# Fitting a minibinder to a tail assembly chaperone

Let's begin with the surface we are covering. Our target is a tail assembly chaperone, and this face of it is mostly oily. A pair of strands, joined by a turn, presents methionines and leucines beside a helical patch. A nearby loop adds more hydrophobic side chains, while a glutamate and exposed backbone groups offer polar partners around the edge.

Here is the target: MENVVSDKNRLFAAIETECHHLKVDAESDDILKVWVKQPTWLQVEQALSSIMKLDAQQGMELDLNAMYKFMVENFIEKTEPALSSLELMRLSPFIGNQLKDVLPNPFEDMLGADTGN

And here is our starting minibinder, 71 residues long: PPLYENYDGAEEFEEILQKFNPYFREKMRRKVDAFLKKAREEGYTEEELQRLMRSFVEFLKQFYEYLLASR

Predicted structure:
Amino acid sequence: MENVVSDKNRLFAAIETECHHLKVDAESDDILKVWVKQPTWLQVEQALSSIMKLDAQQGMELDLNAMYKFMVENFIEKTEPALSSLELMRLSPFIGNQLKDVLPNPFEDMLGADTGN
Amino acid sequence: PPLYENYDGAEEFEEILQKFNPYFREKMRRKVDAFLKKAREEGYTEEELQRLMRSFVEFLKQFYEYLLASR
């Protein structure tokens, strides 16, 4: 039975952030706390546009750096210790690779059914 | 019919697109068609249009591989 939804909170991307603990190096138990938020549908479209680098001479290129920049700027609510987006882009590879694993994937629904071709 | 059908890589383009959801497939077809038509109107040679078509195929291959690796 088709009904108009009554609770508007079911319509929106989750407001609550997820807190993740990233190790800062292999030698200690020290952490960086990162609060991540879920993308809206418009942010998914914007992320898609950011990875499609169109150039008259080179055509269409996949720009993963633009994608990660977009994700850091838009999907991180805050950190502890507090870091700017610019500082987050300068994280060591050890921390940055963990950050990539906890950032939401805006493209998770882009692949079709895996039904063989 | 879409302009990209006239260039080498059209079959490969459609084959790769089948790995994506229907929304993305249609979005990409329209974008590629519009881009090639615009480029032709701006005086691009057939060789240049062929190079652009190849770039779209390579973009999709790389994006597909990226999405698989990030699952």

Every structure and every effect on binding that I describe is a computed prediction, with no measurement behind it.

At the start, the binder's second and third helices lay F24, F35, F56, F59 and F63 against the target's strands and helical patch. The binder loop carrying F20 and N21 meets the target's loop around M110 and L111. At each step we mutate the running best, initially this starting design, and compare the variant with it.

## The loop contact and the second helix

We start with F20Y, for which predicted binding to the target is about steady. The binder's F20 rests against target L111, whereas tyrosine only brushes M110, L111 and G112 in that loop. Binder F59 also loses touch with target I51. Neither loss seems to matter much, and we keep phenylalanine.

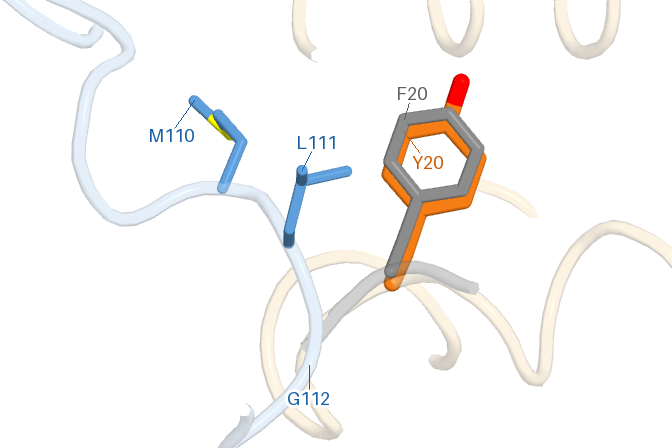
F20Y is shown with the old side chain in gray, the new one in orange, and target M110, L111 and G112 in blue. In every panel, a dashed line is a polar contact in that particular model; some don't hold up in repeat predictions, and the text doesn't count them.

Predicted binding by the F20D+L52V variant falls far behind that of the running best. Beforehand, binder F20 leans on target L111, and binder L52, in the third helix, grazes the target's turn. Afterward, the binder cannot be placed reliably at all. A charge beside leucine may be costly, but shortening position 52 could contribute too.

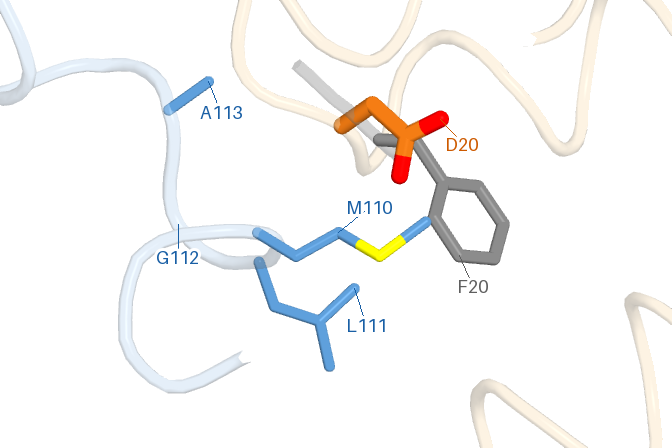
Here is F20D beside target M110, L111, G112 and A113.

Incorporating A34E is expected to leave affinity essentially unchanged. This position in the binder's second helix has no lasting contact with the target as either alanine or glutamate, so the added charge presumably has little to act on. The starting design stays.

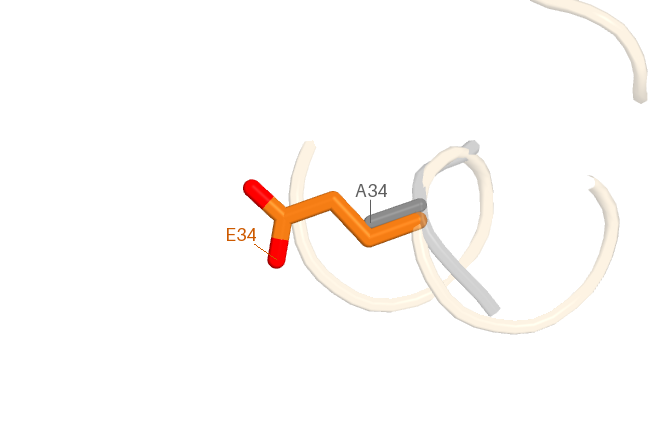
This is A34E, with no target residue near enough to draw.

Now the change is F20V+F56L, and the binder's modelled hold on the target is far looser. The original rings meet target L111 and M60, respectively, and with smaller side chains no dependable complex emerges. Both replacements are hydrophobic, which suggests that size or shape matters at one site at least, though we cannot say which.

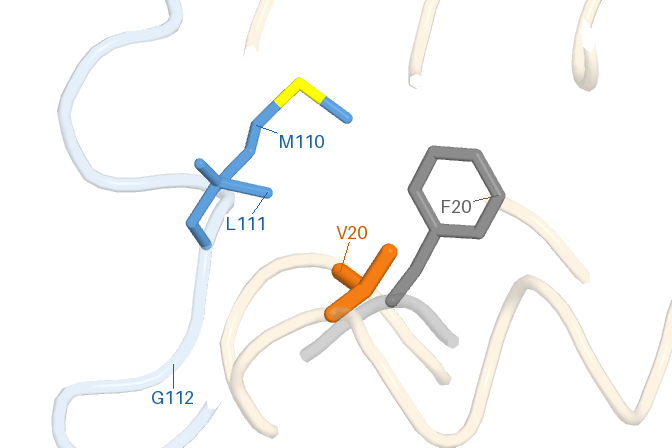
F20V appears with target M110, L111 and G112.

For A39Y, predicted binding to the target is higher. Alanine, here in the binder's second helix, makes no consistent contact, but tyrosine reaches L54 on a target strand. Nearby, binder F35 picks up target M60. This extra hydrophobic cover plausibly outweighs what is lost: binder F24's contact with target M52, and binder R51's hydrogen bond to the backbone of target Q57. We carry A39Y forward in the new running best.

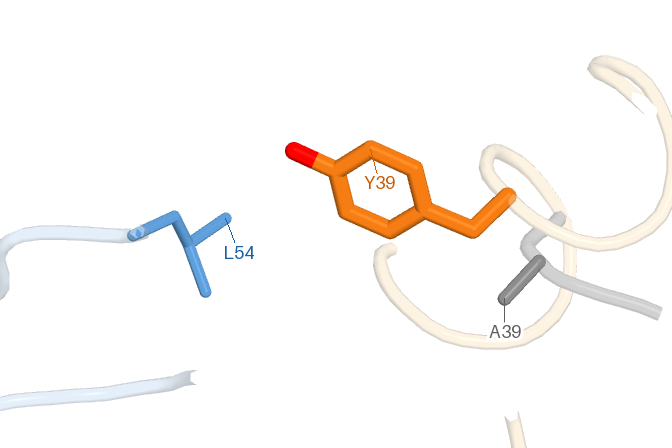
A39Y is shown next to target L54.

## The third helix and the hydrophobic center

Computed binding by the Y64H+S70Q variant resembles that of the running best. In the binder's third helix, Y64 lies against target L111 and T115, while the smaller histidine only skims L111. Binder position 70 hardly reaches target N105 with either side chain, and binder F20 slips off target L111. This edge seems forgiving, but we adopt neither mutation.

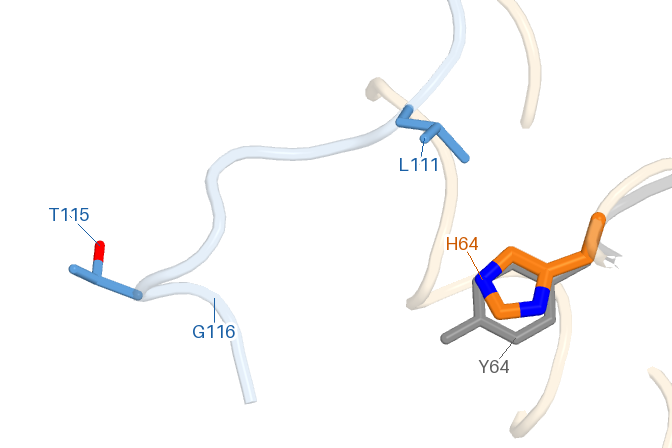
Here is Y64H with target L111, T115 and G116.

Incorporating N21S+F59V is predicted to reduce affinity sharply. In the binder's loop, serine preserves asparagine's packing and backbone hydrogen bond with target M110, but drops the bond to the backbone of target D109. In the third helix, binder F59 spans target I51, M52, M60, E61 and L62, and valine no longer reaches I51 or M52. That shrinking footprint is a plausible cause, although this pair cannot separate the two mutations.

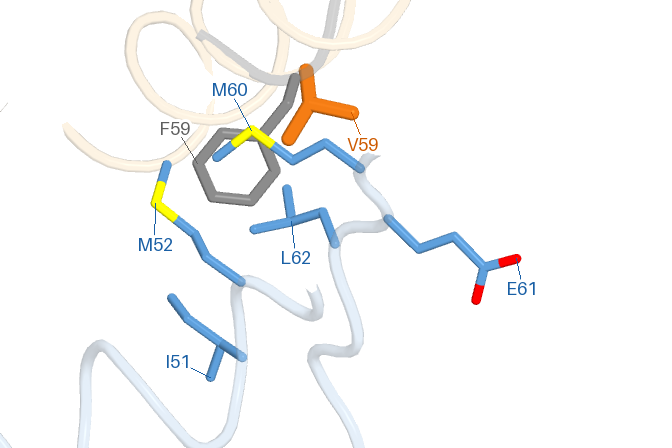
F59V is shown among target I51, M52, M60, E61 and L62.

Our next change is F63W, and the predicted hold is much looser. Binder F63 nestles among target L48, I51, L62, F107 and M110, and tryptophan touches the very same residues. The contacts therefore don't explain the drop. Perhaps the larger ring fits this hollow awkwardly.

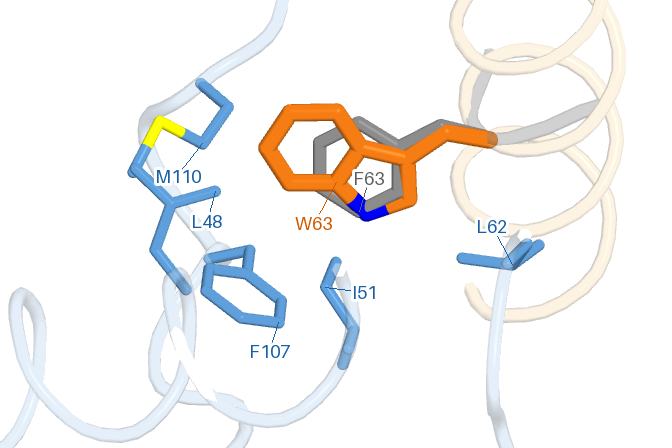
F63W sits with target L48, I51, L62, F107 and M110.

For F56D, computed binding to the target is far lower. Binder F56 presses against target M60, and with aspartate there is no trustworthy bound arrangement to inspect. An aromatic face suits methionine's flexible, nonpolar side chain. A carboxylate is costly to take out of water, which probably makes it a poor partner here.

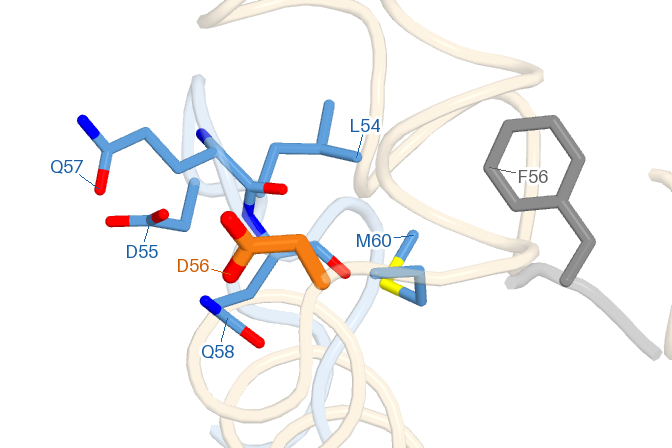
F56D is laid onto the earlier design's pose, near target L54, D55, Q57, Q58 and M60.

Modelled binding by the F59V+L68W variant trails that of the running best by a wide margin. Valine retains target M60 and E61 but gives up I51, M52 and L62. Farther along the binder's third helix, L68 only grazes target L111 and T115, and its replacement settles against target G116. Binder K19 also loses a backbone hydrogen bond to target T115. Suspicion falls on F59V again, though it still comes paired with another mutation.

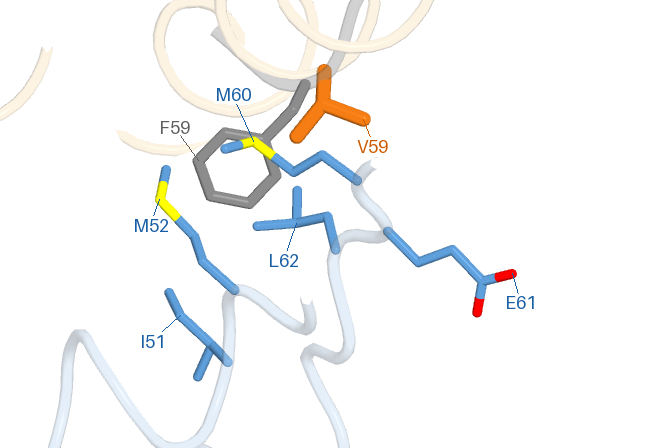
This is F59V from the paired variant, with target I51, M52, M60, E61 and L62.

## Around the helical patch and the target's loop

Incorporating R71Q is predicted to make little difference to affinity. Arginine, at the binder's C terminus, hydrogen bonds to the backbone of target G116, while glutamine merely brushes target L111. A bond between two chain ends may be worth little, since such ends tend to be mobile and well hydrated. The running best still carries only A39Y.

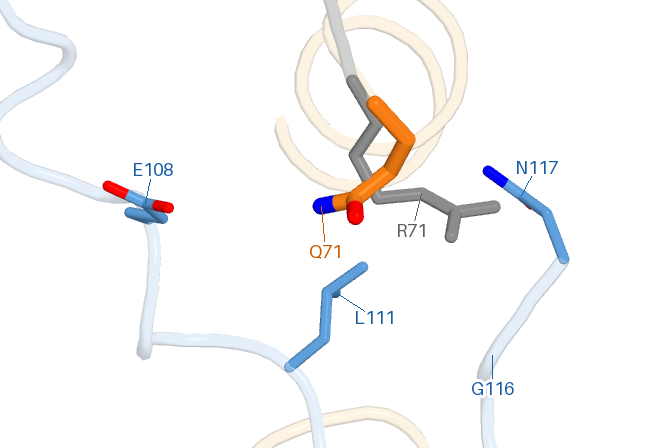
R71Q appears beside target E108, L111, G116 and N117.

Take F24Y next: the binder's computed hold on the target is looser. From the second helix, binder F24 bridges target L48 and M110, and tyrosine keeps only M110. Binder F20 and N21 gain interactions with target M110, apparently without making up the difference. The added hydroxyl may be unwelcome between these oily side chains.

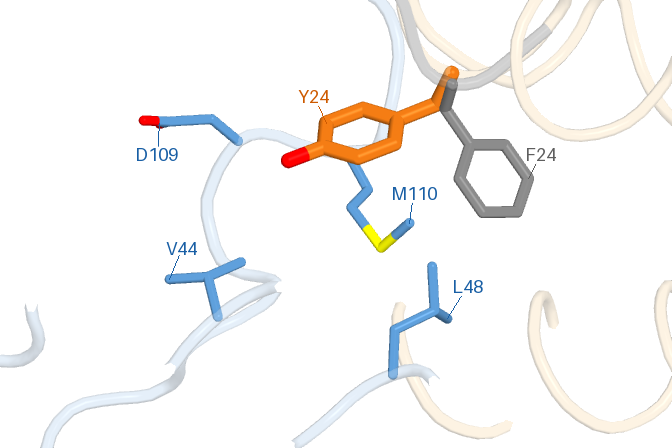
F24Y is shown with target V44, L48, D109 and M110.

For Q62I, predicted binding to the target is lower. Glutamine in the binder's third helix scarcely meets target L62, and isoleucine packs against it, while binder F59 loses target I51. That same loss was harmless with F20Y, so the contacts give no clear explanation. Notice that adding a hydrophobic contact need not improve the whole design.

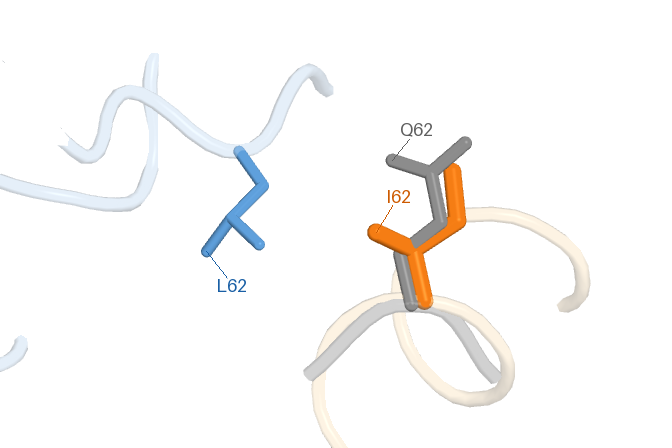
Here is Q62I beside target L62.

Predicted binding by the L68A variant trails that of the running best. The binder's leucine lightly touches target L111 and T115, and alanine just reaches L111. Binder F59 again parts from target I51. These small shifts hardly account for the result, so leucine may have a role within the binder itself.

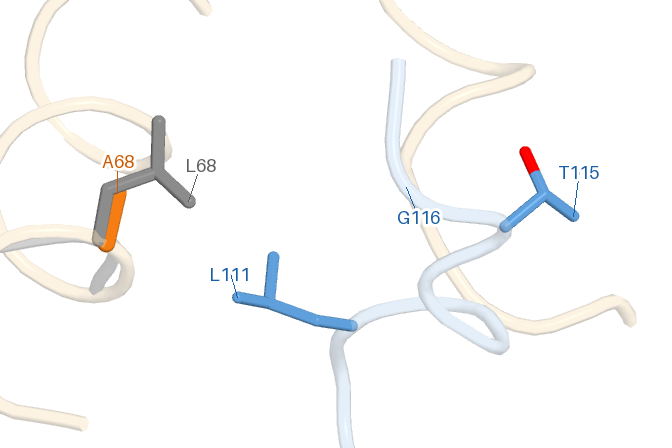
L68A appears with target L111, T115 and G116.

## The target's strands and their neighbors

Incorporating F59V alone is expected to reduce affinity greatly. Valine keeps target M60 and E61 but loses the ring's reach to I51, M52 and L62, and binder K31 comes away from target M52. Now the mutation is isolated, and it could by itself account for both earlier pairs that contained it. A short, branched side chain seems unable to span the two strands.

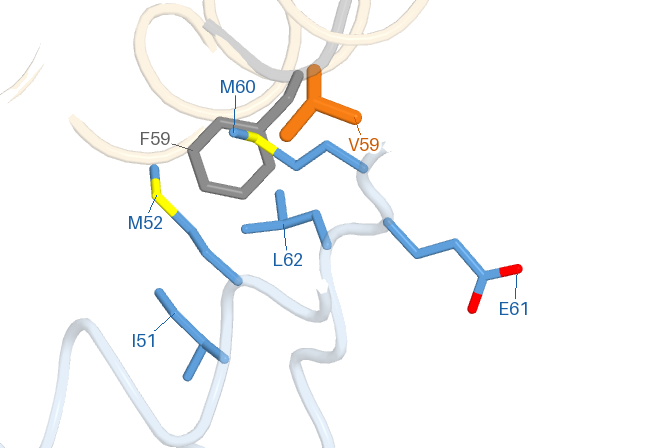
F59V on its own is shown with target I51, M52, M60, E61 and L62.

The change now is N21S+V57P, and the predicted hold on the target is tighter. This time serine preserves all of asparagine's interactions, including the hydrogen bond to the backbone of target D109. Binder position 57 makes no persistent target contact before or after. Along the second helix, binder M28 gains target M60, binder F35 moves from target M60 to G59, and binder Y39 moves from target L54 to A56.

Proline often bends or disrupts a helix, so it may alter how the binder's third helix sits against its second. That is an inference, and neither mutation can claim the credit alone. Both join A39Y in the running best.

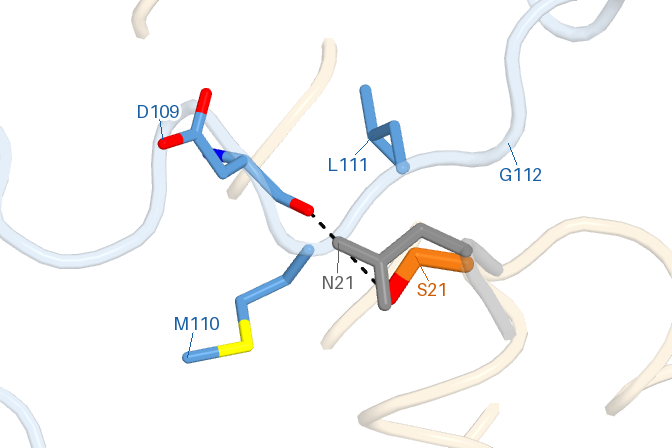
N21S is shown alongside target D109, M110, L111 and G112.

For Y66M, modelled binding to the target is lower. Both side chains reach from the binder's third helix to target L64, M67 and F107, so the local contacts leave the result unexplained. Elsewhere, packing reshuffles: binder M28 loses target M60, for instance, while binder Y39 regains target L54. Binder S21 also loses its bond to target D109. The rigid ring may seat the binder better than flexible methionine does.

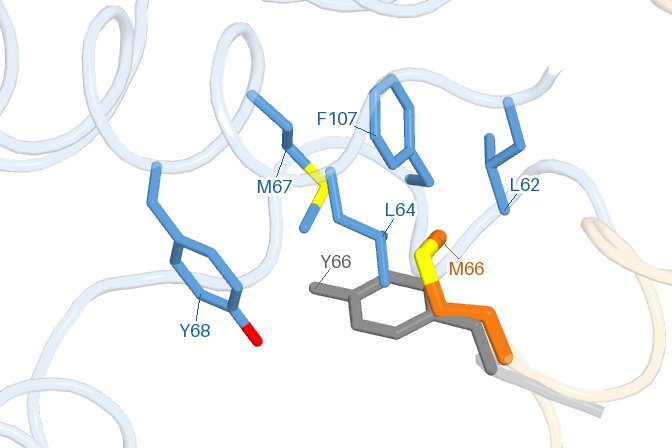
Y66M appears among target L62, L64, M67, Y68 and F107.

Computed binding by the F59Y variant falls short of that of the running best. Tyrosine still covers target M52, M60, E61 and L62, but lets go of I51. The predicted penalty is milder than with valine, suggesting that the ring supplies useful reach while the hydroxyl suits this nonpolar site poorly. We keep phenylalanine.

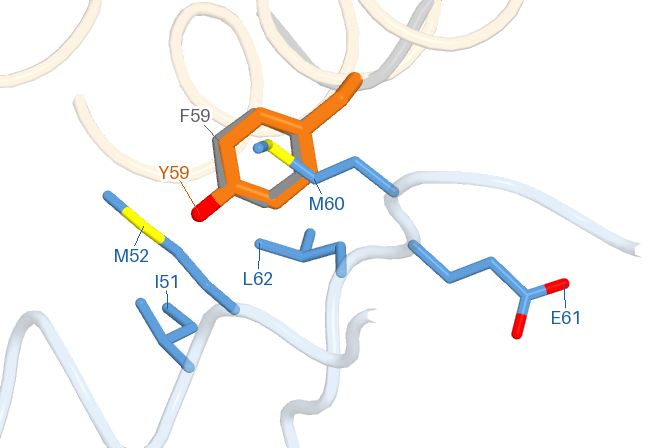
F59Y is shown with target I51, M52, M60, E61 and L62.

## The interface as a whole

Our best design overall carries N21S+A39Y+V57P: PPLYENYDGAEEFEEILQKFSPYFREKMRRKVDAFLKKYREEGYTEEELQRLMRSFPEFLKQFYEYLLASR

Its predicted binding is far better than the starting design's, and its interface is modelled with confidence.

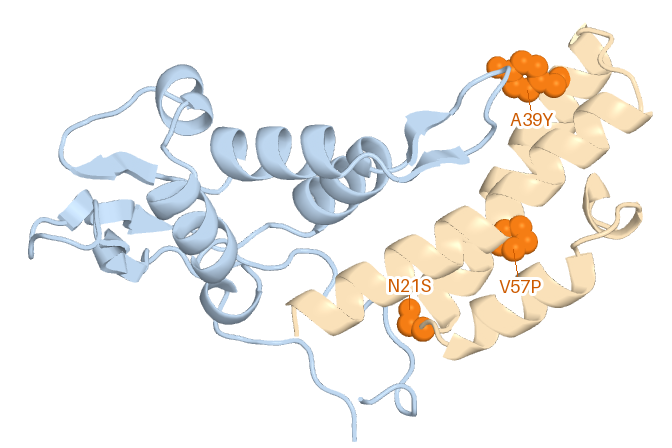
The whole final complex shows the target in pale blue and the binder in pale orange, with orange spheres marking the side chains changed by N21S+A39Y+V57P.

So what does this target want? The predictions favor a center built from phenylalanines: binder F59 across the target's strands, binder F56 against target M60, binder F63 in the hollow by target L48 and F107, and binder F24 between target L48 and M110. They disfavor valine at binder position 59, aspartate at 56 and tryptophan at 63 strongly, and an added hydroxyl at 24 or 59 more moderately.

Around that center, they favor tyrosine at binder position 39, reaching toward the target's turn, and tyrosine over methionine at 66. They also favor S21 and P57 as a pair, and keeping binder Q62 and L68 over isoleucine and alanine. Either phenylalanine or tyrosine serves at binder position 20, where smaller residues fare badly but appear only alongside other mutations.

The modelled rim is polar. Binder Y23 and K27 engage target E45, while binder K19, S21, Y44, R51 and S55 hydrogen bond to the target, mostly through its backbone, though few of these positions are tested here. The predictions leave the most freedom at binder positions 34, 64, 70 and 71, and favor preserving the size and nonpolar character of the central rings.